User: The target is a MalT-like TPR region domain-containing protein from a Chloroflexota bacterium.

Target sequence: MLEATINATLSSSTATPEMRLIAGSGLALISEQQSRGTSAQAQYAAMQIAQHTFAAFISGDRVLGLLAHTMGSLDQATGHFEDALAFCRKAGYRPELAWTCCDYADMLRERDADGDRAKATSLLDESLAISSELGMRPLMERVLSRREILGA

Starting minibinder: SKMSKVLKKITTLIQRHEGGSKEGMMKKVKKEVLKEFPDLTEEELEQFEIYYKMAYDMYKSQYE

The two are predicted to dock like this:
């Protein structure tokens, strides 16, 4: 139901830019959770308008980071995740900040350049601190799983 | 834009209301939105409902 509505919105010639932003953000998050195939490159191009935005409790920069990560464009993903962190910290969007930390840590673990493992551990610690304080159980469980993978 | 303001209002209202059903809260949110934006078209109201459902689900998923 939600996915079909999202796809109809993304295909509609009459959808407003705001609806396209929100639908694209929802599709990217659903695809990651369900491991469903969509063209990350097409979504990434369509979502450029979402830079430095926040709608429906989601940072557009986090969505762009996730899409770039899926495309294997790890340097682009880094830039987007850094933008999402800065945006969420300045604005005080603590739940989205915690999710961004976790997603960014996943990307850094895959990139595995000098310093990435230490930074990923630090991000997971921040994510766990926020999610524990706010009672965000789905994220807490995800973070603890990621810490086990890193051997933290 | 008008729809950007509508979407921001929906987000604010969801955060301020705890408990209740998704459909019950949608009725209340829709009433408040129409007070501020009485000229919403049928297409804009359909977009409101789509956005509301997505925002509600996203908000709740952070804690459930």
């Amino acid at each position: 139901m939600l996915e079909a509505t999202i796809n109809a919105t993304l295909s509609s010639s009459t959808a407003t830019p705001e609806m396209r932003l929100i639908a694209g953000s929802g599709l990217a998050l659903i695809s990651e959770q369900q491991s469903r195939g969509t063209s990350a490159q097409a979504q990434y191009a369509a979502m450029q308008i979402a830079q430095h935005t926040f709608a429906a409790f989601i940072s557009g920069d986090r969505v762009l980071g996730l899409l770039a990560h899926t495309m294997g464009s790890l340097d682009q993903a880094t830039g987007h995740f850094e933008d999402a962190l800065a945006f969420c910290r300045k604005a005080g969007y603590r739940p989205e900040l915690a999710w961004t930390c976790c997603d960014y840590a996943d990307m850094l673990r895959e990139r595995d350049a000098d310093g990435d493992r230490a930074k990923a551990t630090s991000l997971l610690d921040e994510s766990l601190a926020i999610s524990s304080e706010l009672g965000m159980r789905p994220l807490m469980e995800r973070v603890l799983s990621r810490r086990e993978i890193l051997g933290a | 834009s008008k729809m950007s303001k509508v979407l921001k209002k929906i987000t604010t209202l969801i955060q301020r209301h705890e408990g209740g059903s998704k459909e019950g809260m949608m009725k209340k949110v829709k009433k408040e939105v129409l007070k501020e934006f009485p000229d919403l078209t049928e297409e804009e109201l359909e977009q409101f409902e789509i956005y509301y459902k997505m925002a509600y689900d996203m908000y709740k998923s952070q804690y459930e």

All structures here come from a prediction model, and the effect of each mutation is inferred from that model rather than measured. What do L7M and Q15E do together?

Model: Predicted affinity rises, and this variant becomes the parent. In the binder's first helix, Leu7 only grazes the target's Glu18 and Ile22, whereas the longer, flexible Met7 lies against Glu18 and Met19. Glu15 rests on the target's Phe57, as Gln15 does. On the binder's third helix, Glu46 and Gln47 pick up the target's Thr14, while Ile50 leaves Met19. Methionine's reach may help, but neither mutation is tested alone.

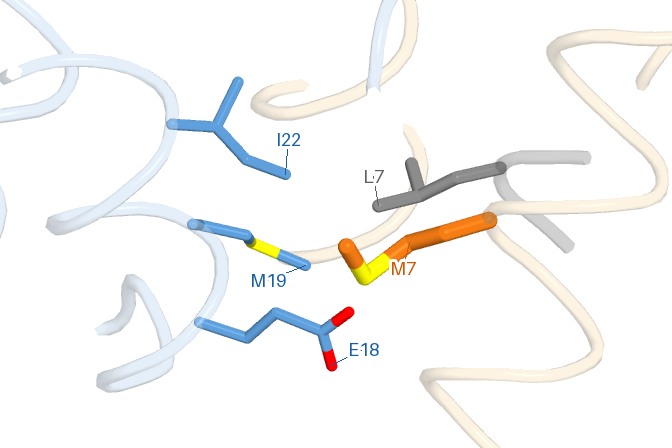
L7M beside Glu18, Met19 and Ile22, with the old side chain gray, the new one orange and target residues blue. Dashes in these pictures mark polar contacts in a single prediction; the text follows the consensus of the predictions, so the two can differ.

User: What about Y59E, in the third helix?

Model: Computed binding goes down, so the parent stays. Glu59 still touches the target's Phe57, but a charged carboxylate is probably a poorer partner for that ring than tyrosine is. The binder's Ile50 also slips off the target's Thr14 and Ala15.

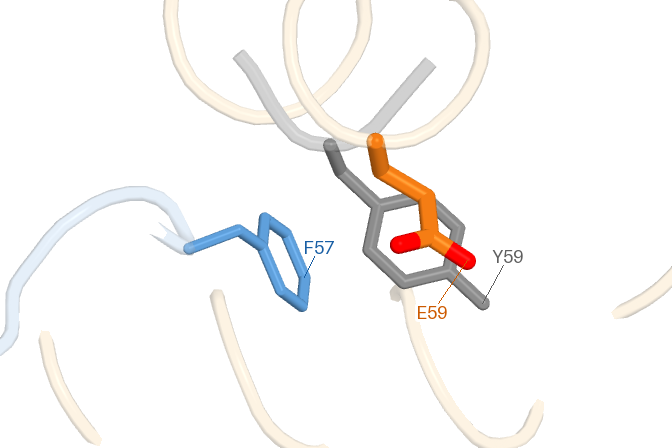
Y59E next to the target's Phe57.

User: And I14V with S61G?

Model: Predicted affinity is lower, and the pair is dropped. The binder's Val14 keeps the contact with the target's Phe57, and position 61 is marginal with either residue. Further off, the binder's Glu46, Gln47 and Ile50 lose their packing against the target's Thr14. A smaller side chain at 14 or a helix-loosening glycine could be responsible.

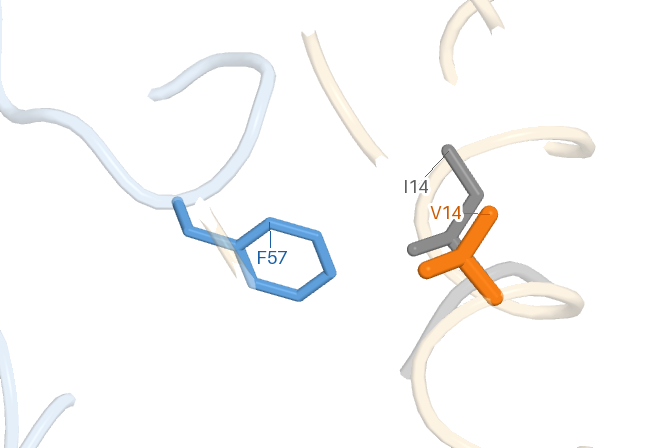
I14V and the target's Phe57.

User: How do E43R and A55R fare?

Model: They are predicted to destabilize the complex severely and are not kept. In the parent's third helix, Glu43 just brushes the target's Thr14, and Ala55 its Phe57. The variant cannot be placed reliably, so its contacts are unknown. A long, charged arginine may fit poorly by the target's nonpolar Ala56–Ile58 loop.

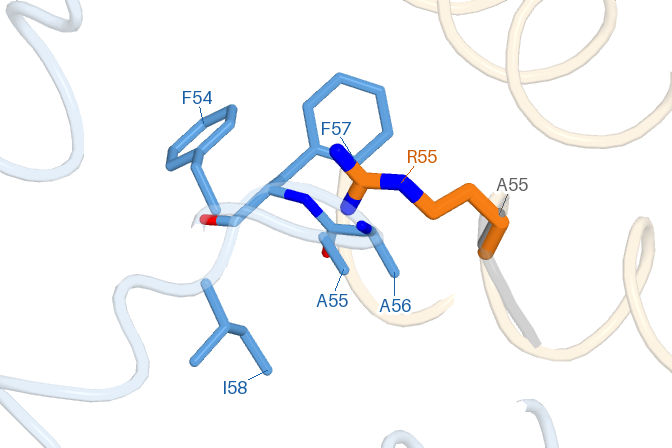
A55R laid onto the parent's pose, near the target's Phe54 to Ile58.

User: What does M54L do?

Model: Predicted affinity increases, making this the new parent. The binder's Met54 touches the target's Thr5, Thr9, Ile22 and Ala23; Leu54 trades Thr9 for Ile6 and keeps the rest. Branched leucine seems to suit this largely nonpolar patch between target helices. The binder's Met3 also gains the target's Met19, and Tyr51 gains Ile22.

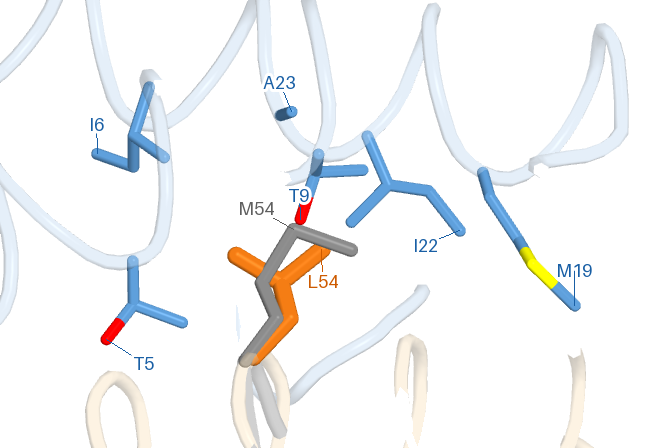
M54L among the target's Thr5, Ile6, Thr9, Met19, Ile22 and Ala23.

User: What happens with Y51W, L54M, D57K and Y63L?

Model: Predicted affinity falls sharply, and the parent is retained. Its Tyr51 lies against the target's Met19, Ile22 and Ala56 and hydrogen bonds to the Ala56 backbone. Its Asp57 hydrogen bonds to the target's Thr5, and its Tyr63 covers Pro95 and Met136. The variant replaces all of these, reverses the favorable leucine substitution and has no trustworthy pose, so the blame cannot be divided.

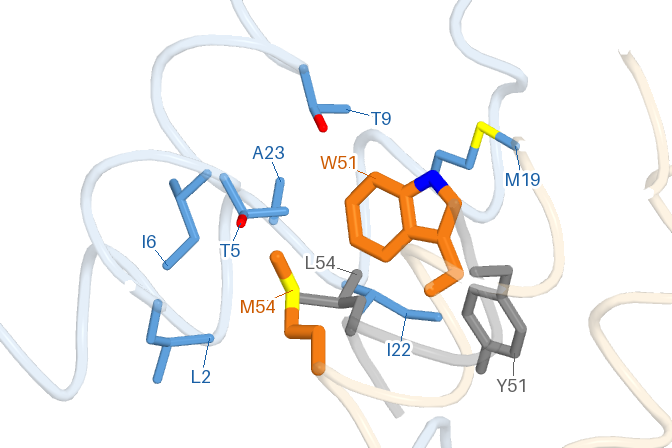
L54M and Y51W near the target's Thr5, Ile6, Met19, Ile22 and Ala23.

User: And E43K, A55F, M58V and Y59I?

Model: Computed binding goes down a long way, so none is carried forward. Lys43 makes no lasting contact, and Ile59 stays on the target's Phe57. Phe55 presses on the target's Ile22, Ala56 and Phe57, while Val58 exchanges Ala56 for Gly26 and Phe57. The pose shifts, and the binder's first helix loses its hold on the target's Glu18 and Met19. The bulky ring at 55 may be pushing it out of place.

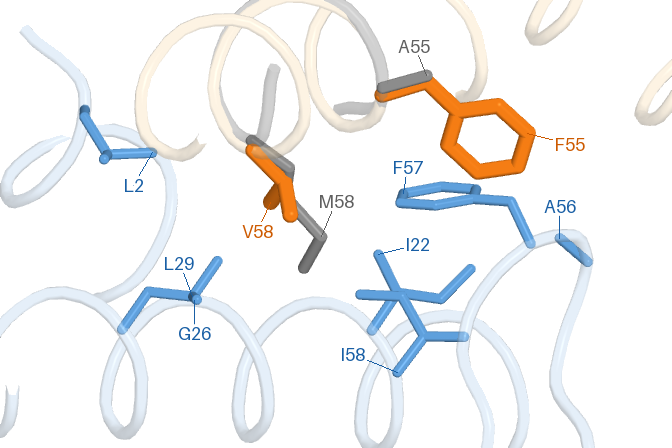
M58V and A55F near the target's Ile22, Gly26, Ala56 and Phe57, with the old binder laid onto the new pose.

User: What about Q47Y with L54V?

Model: Predicted affinity is much lower, and the parent stands. The binder's Tyr47 lies along the target's Thr14–Thr16 loop and Met19 but lacks the hydrogen bond from Gln47 to the Thr14 backbone. Val54 reaches only the target's Ile22, giving up Thr5, Ile6 and Ala23. Valine looks too short here, though either loss could matter.

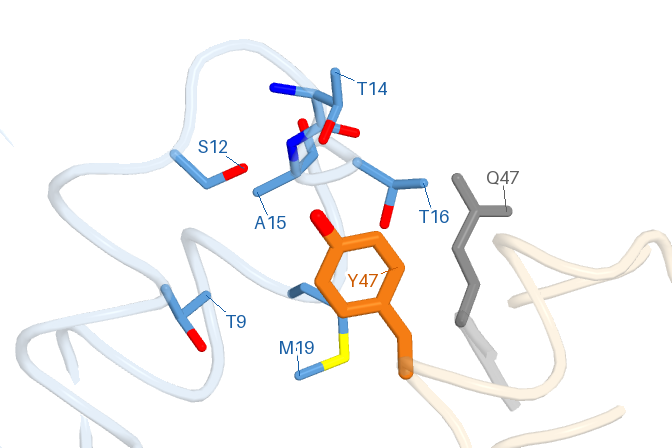
Q47Y by the target's Thr14, Ala15, Thr16 and Met19.

User: Does T12A make a difference?

Model: Predicted affinity is essentially unchanged, and the parent keeps its threonine. Neither residue at this first-helix position makes steady contact with the target.

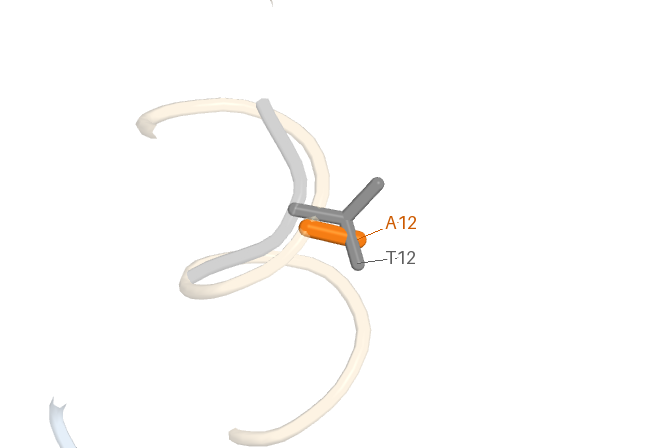
T12A, with no target residue close enough to draw.

User: How about M7D and Y63V?

Model: Predicted affinity decreases, so both are discarded. Short, charged Asp7 loses methionine's contacts with the target's Glu18 and Met19 and may be repelled by Glu18. The hydrogen bond from the binder's Ser4 to that glutamate disappears too. Val63 keeps the target's Pro95 but not Met136.

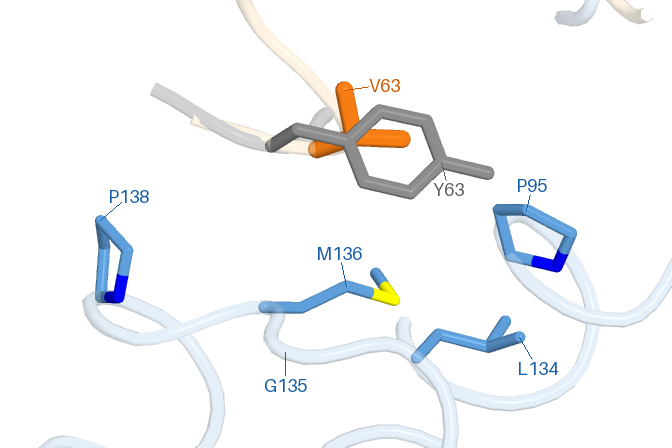
Y63V near the target's Pro95 and Met136.

User: What do T11A, I50K, Y51F and M58I do?

Model: This set is predicted to destabilize the complex greatly and is set aside. In the parent, Thr11 touches the target's Phe57, Ile50 its Thr9, Thr14 and Ala15, and Met58 its Ile22 and Ala56. Phe51 lacks the hydroxyl for bonding to the target's Ala56 backbone, but without a dependable pose no single cause stands out.

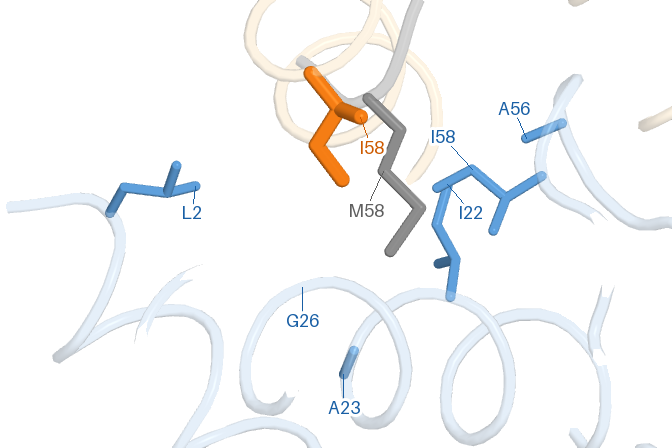
M58I near the target's Ile22, Ala56 and Ile58.

User: And Q62G with Y63I, near the binder's C-terminus?

Model: Computed binding stays about level, and the parent remains. Gly62 keeps a backbone hydrogen bond to the target's Trp99 but loses glutamine's bonds to Glu96 and the Phe57 backbone. Ile63 holds the target's Pro95 and lets go of Met136. The lost contacts appear dispensable, which also points to Asp7 as the likelier problem in the M7D and Y63V variant.

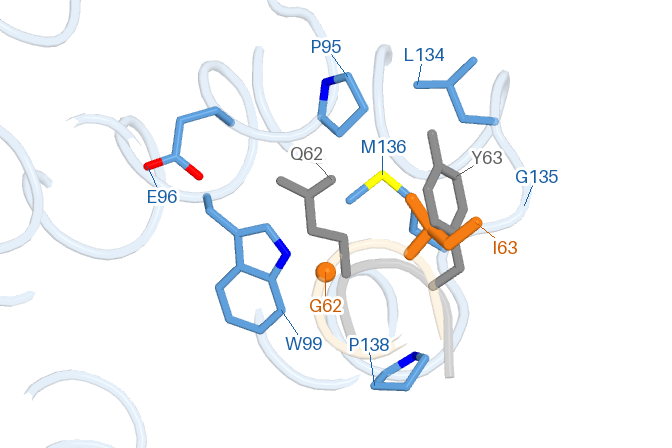
Y63I and Q62G near the target's Pro95, Glu96, Trp99 and Met136.

User: What about Q47S and Y59V?

Model: Predicted affinity falls steeply, and neither is adopted. The parent's Gln47 bonds to the target's Thr14 backbone and touches Thr16 and Met19, while its Tyr59 rests on Phe57. The smaller replacements may fall short at these sites, although the pose is too uncertain to show it.

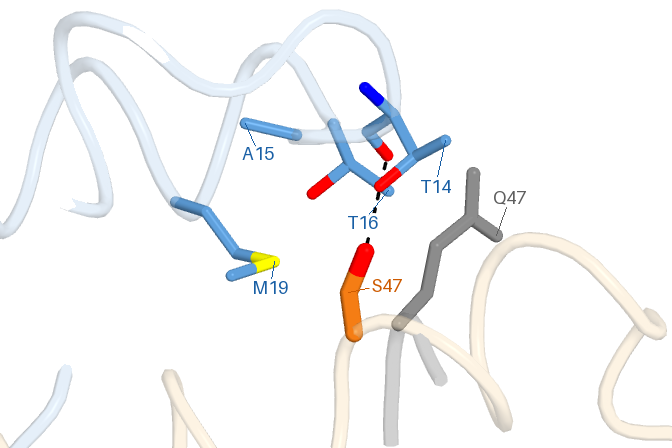
Q47S beside the target's Thr14, Ala15, Thr16 and Met19.

User: How does a variant with T12A, E18G, I50E and M58I compare?

Model: Computed binding goes up, and it takes over as the parent. Binder positions 12 and 18 make no steady target contact before or after. Ile50 packs against the target's Thr9, Thr14 and Ala15, whereas Glu50 hydrogen bonds to Ser12 and Thr14, a plausible match for a hydroxyl-rich loop. The binder's new Ile58 leaves Ile22, keeps Ala56 and adds Phe57 and the target's own Ile58. These interface mutations are the likely contributors, but neither is isolated.

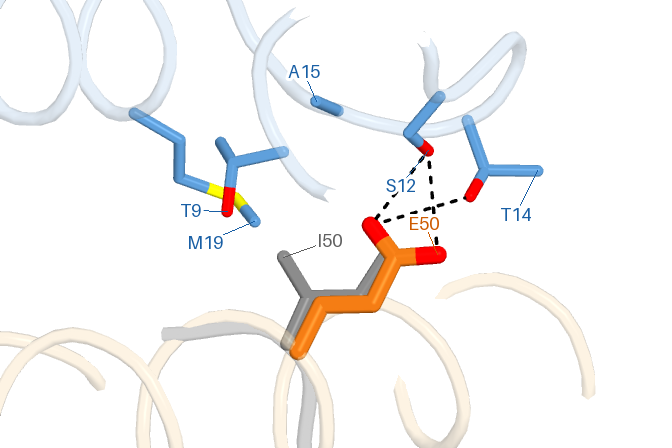
I50E near the target's Thr9, Ser12, Thr14 and Ala15.

User: What follows from Q47D, Y59I, Q62Y and E64D?

Model: Predicted affinity decreases drastically, so the parent is kept. No credible pose emerges. The binder's Glu64 only skims the target's Pro138, and the Gln62 side chain seems dispensable, though tyrosine could crowd that spot. Replacing Gln47 and Tyr59 again disturbs the residues facing the target's Thr14 and Phe57, which may be the greater cost.

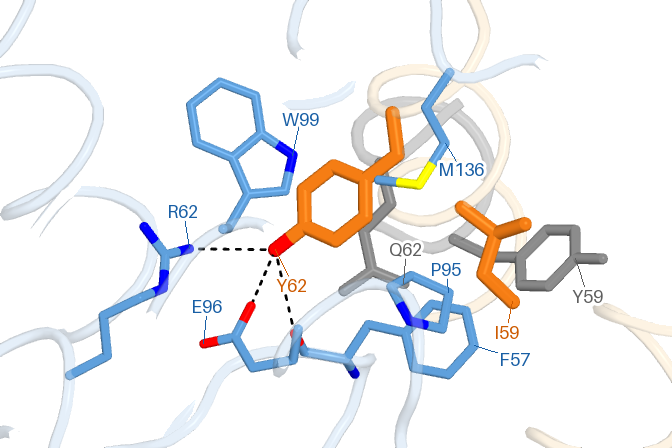
Q62Y and Y59I near the target's Phe57, Glu96 and Trp99.

User: What does E50K do alone?

Model: Predicted affinity is far lower, and Glu50 stays. Lys50 still hydrogen bonds to the target's Ser12 and Thr14 and even adds Met19, so its own contacts do not explain the result. Elsewhere, the binder's Ser4 and Gln47 lose their bonds to the target's Glu18 and Thr14, and Glu15 leaves Phe57. Reversing the charge may unsettle the wider interface.

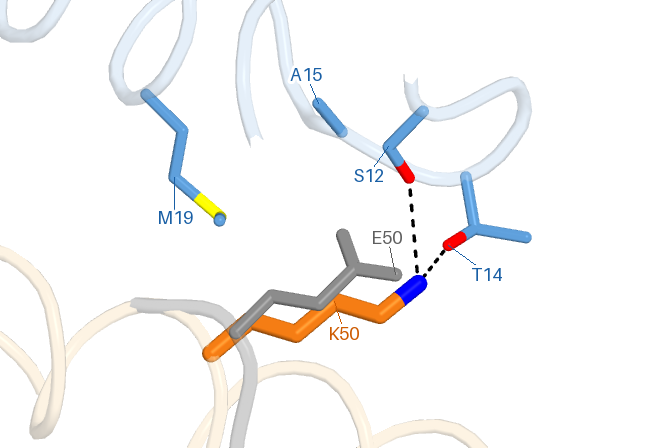
E50K by the target's Ser12, Thr14, Ala15 and Met19.

User: And E15A?

Model: Computed binding goes down markedly, and the mutation is not kept. The binder's Ala15 still touches the target's Phe57, though a methyl group offers less surface than glutamate. The binder's Gln62 loses its bonds to the target's Phe57 backbone and Glu96, but their loss is tolerated in the Q62G and Y63I variant, so the contacts leave the size of the drop unexplained.

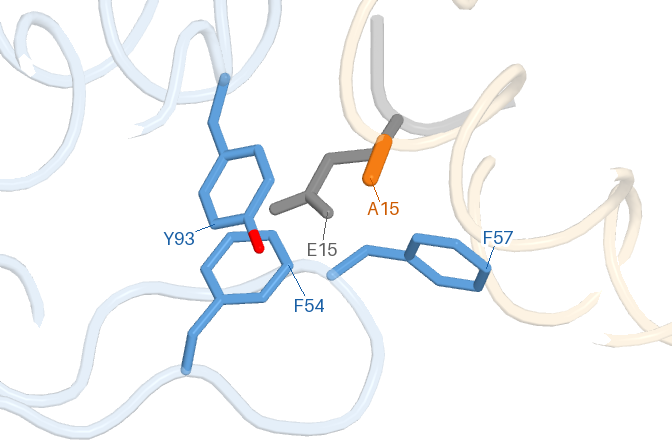
E15A near the target's Phe54, Phe57 and Tyr93, with the old binder laid onto the new pose.

User: Which design comes out best overall?

Model: The one carrying L7M, T12A, Q15E, E18G, I50E, M54L and M58I. Its predicted affinity is far higher than the starting design's, and its interface is modelled with confidence.

Final sequence: SKMSKVMKKITALIERHGGGSKEGMMKKVKKEVLKEFPDLTEEELEQFEEYYKLAYDIYKSQYE

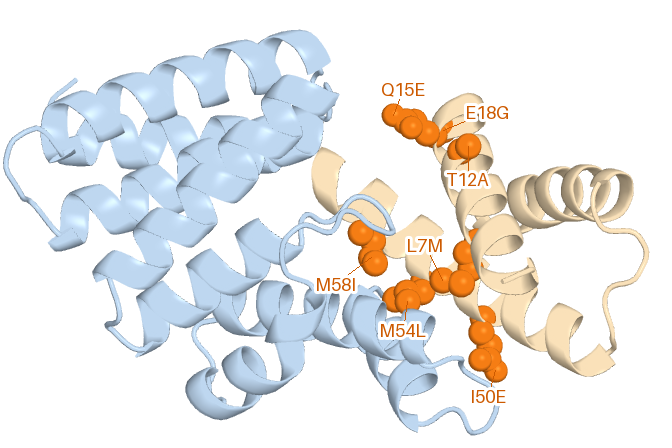
The whole final complex, with the target pale blue, the binder pale orange and side chains that differ from the start as orange spheres.

User: What does this target want from a binder?

Model: The predictions favor enclosing the target's Phe57 with the binder's Thr11, Ile14, Glu15, Ile58 and Tyr59. Single mutations support glutamate over alanine at 15 and tyrosine over glutamate at 59. They also favor leucine over methionine at 54, against the target's Thr5, Ile6, Ile22 and Ala23, and glutamate over lysine at 50, facing its Ser12 and Thr14.

Combined mutations give weaker support for the binder's Met7 against the target's Glu18 and Met19, Gln47 bonding to the Thr14 backbone, Tyr51 on Met19 and Ala56, and a small residue at 55. Binder positions 12, 62 and 63 look more tolerant.

Beyond the unfavorable single mutations, the predictions argue tentatively against bulk at 55, aspartate at 7 and shorter side chains at 47 and 54.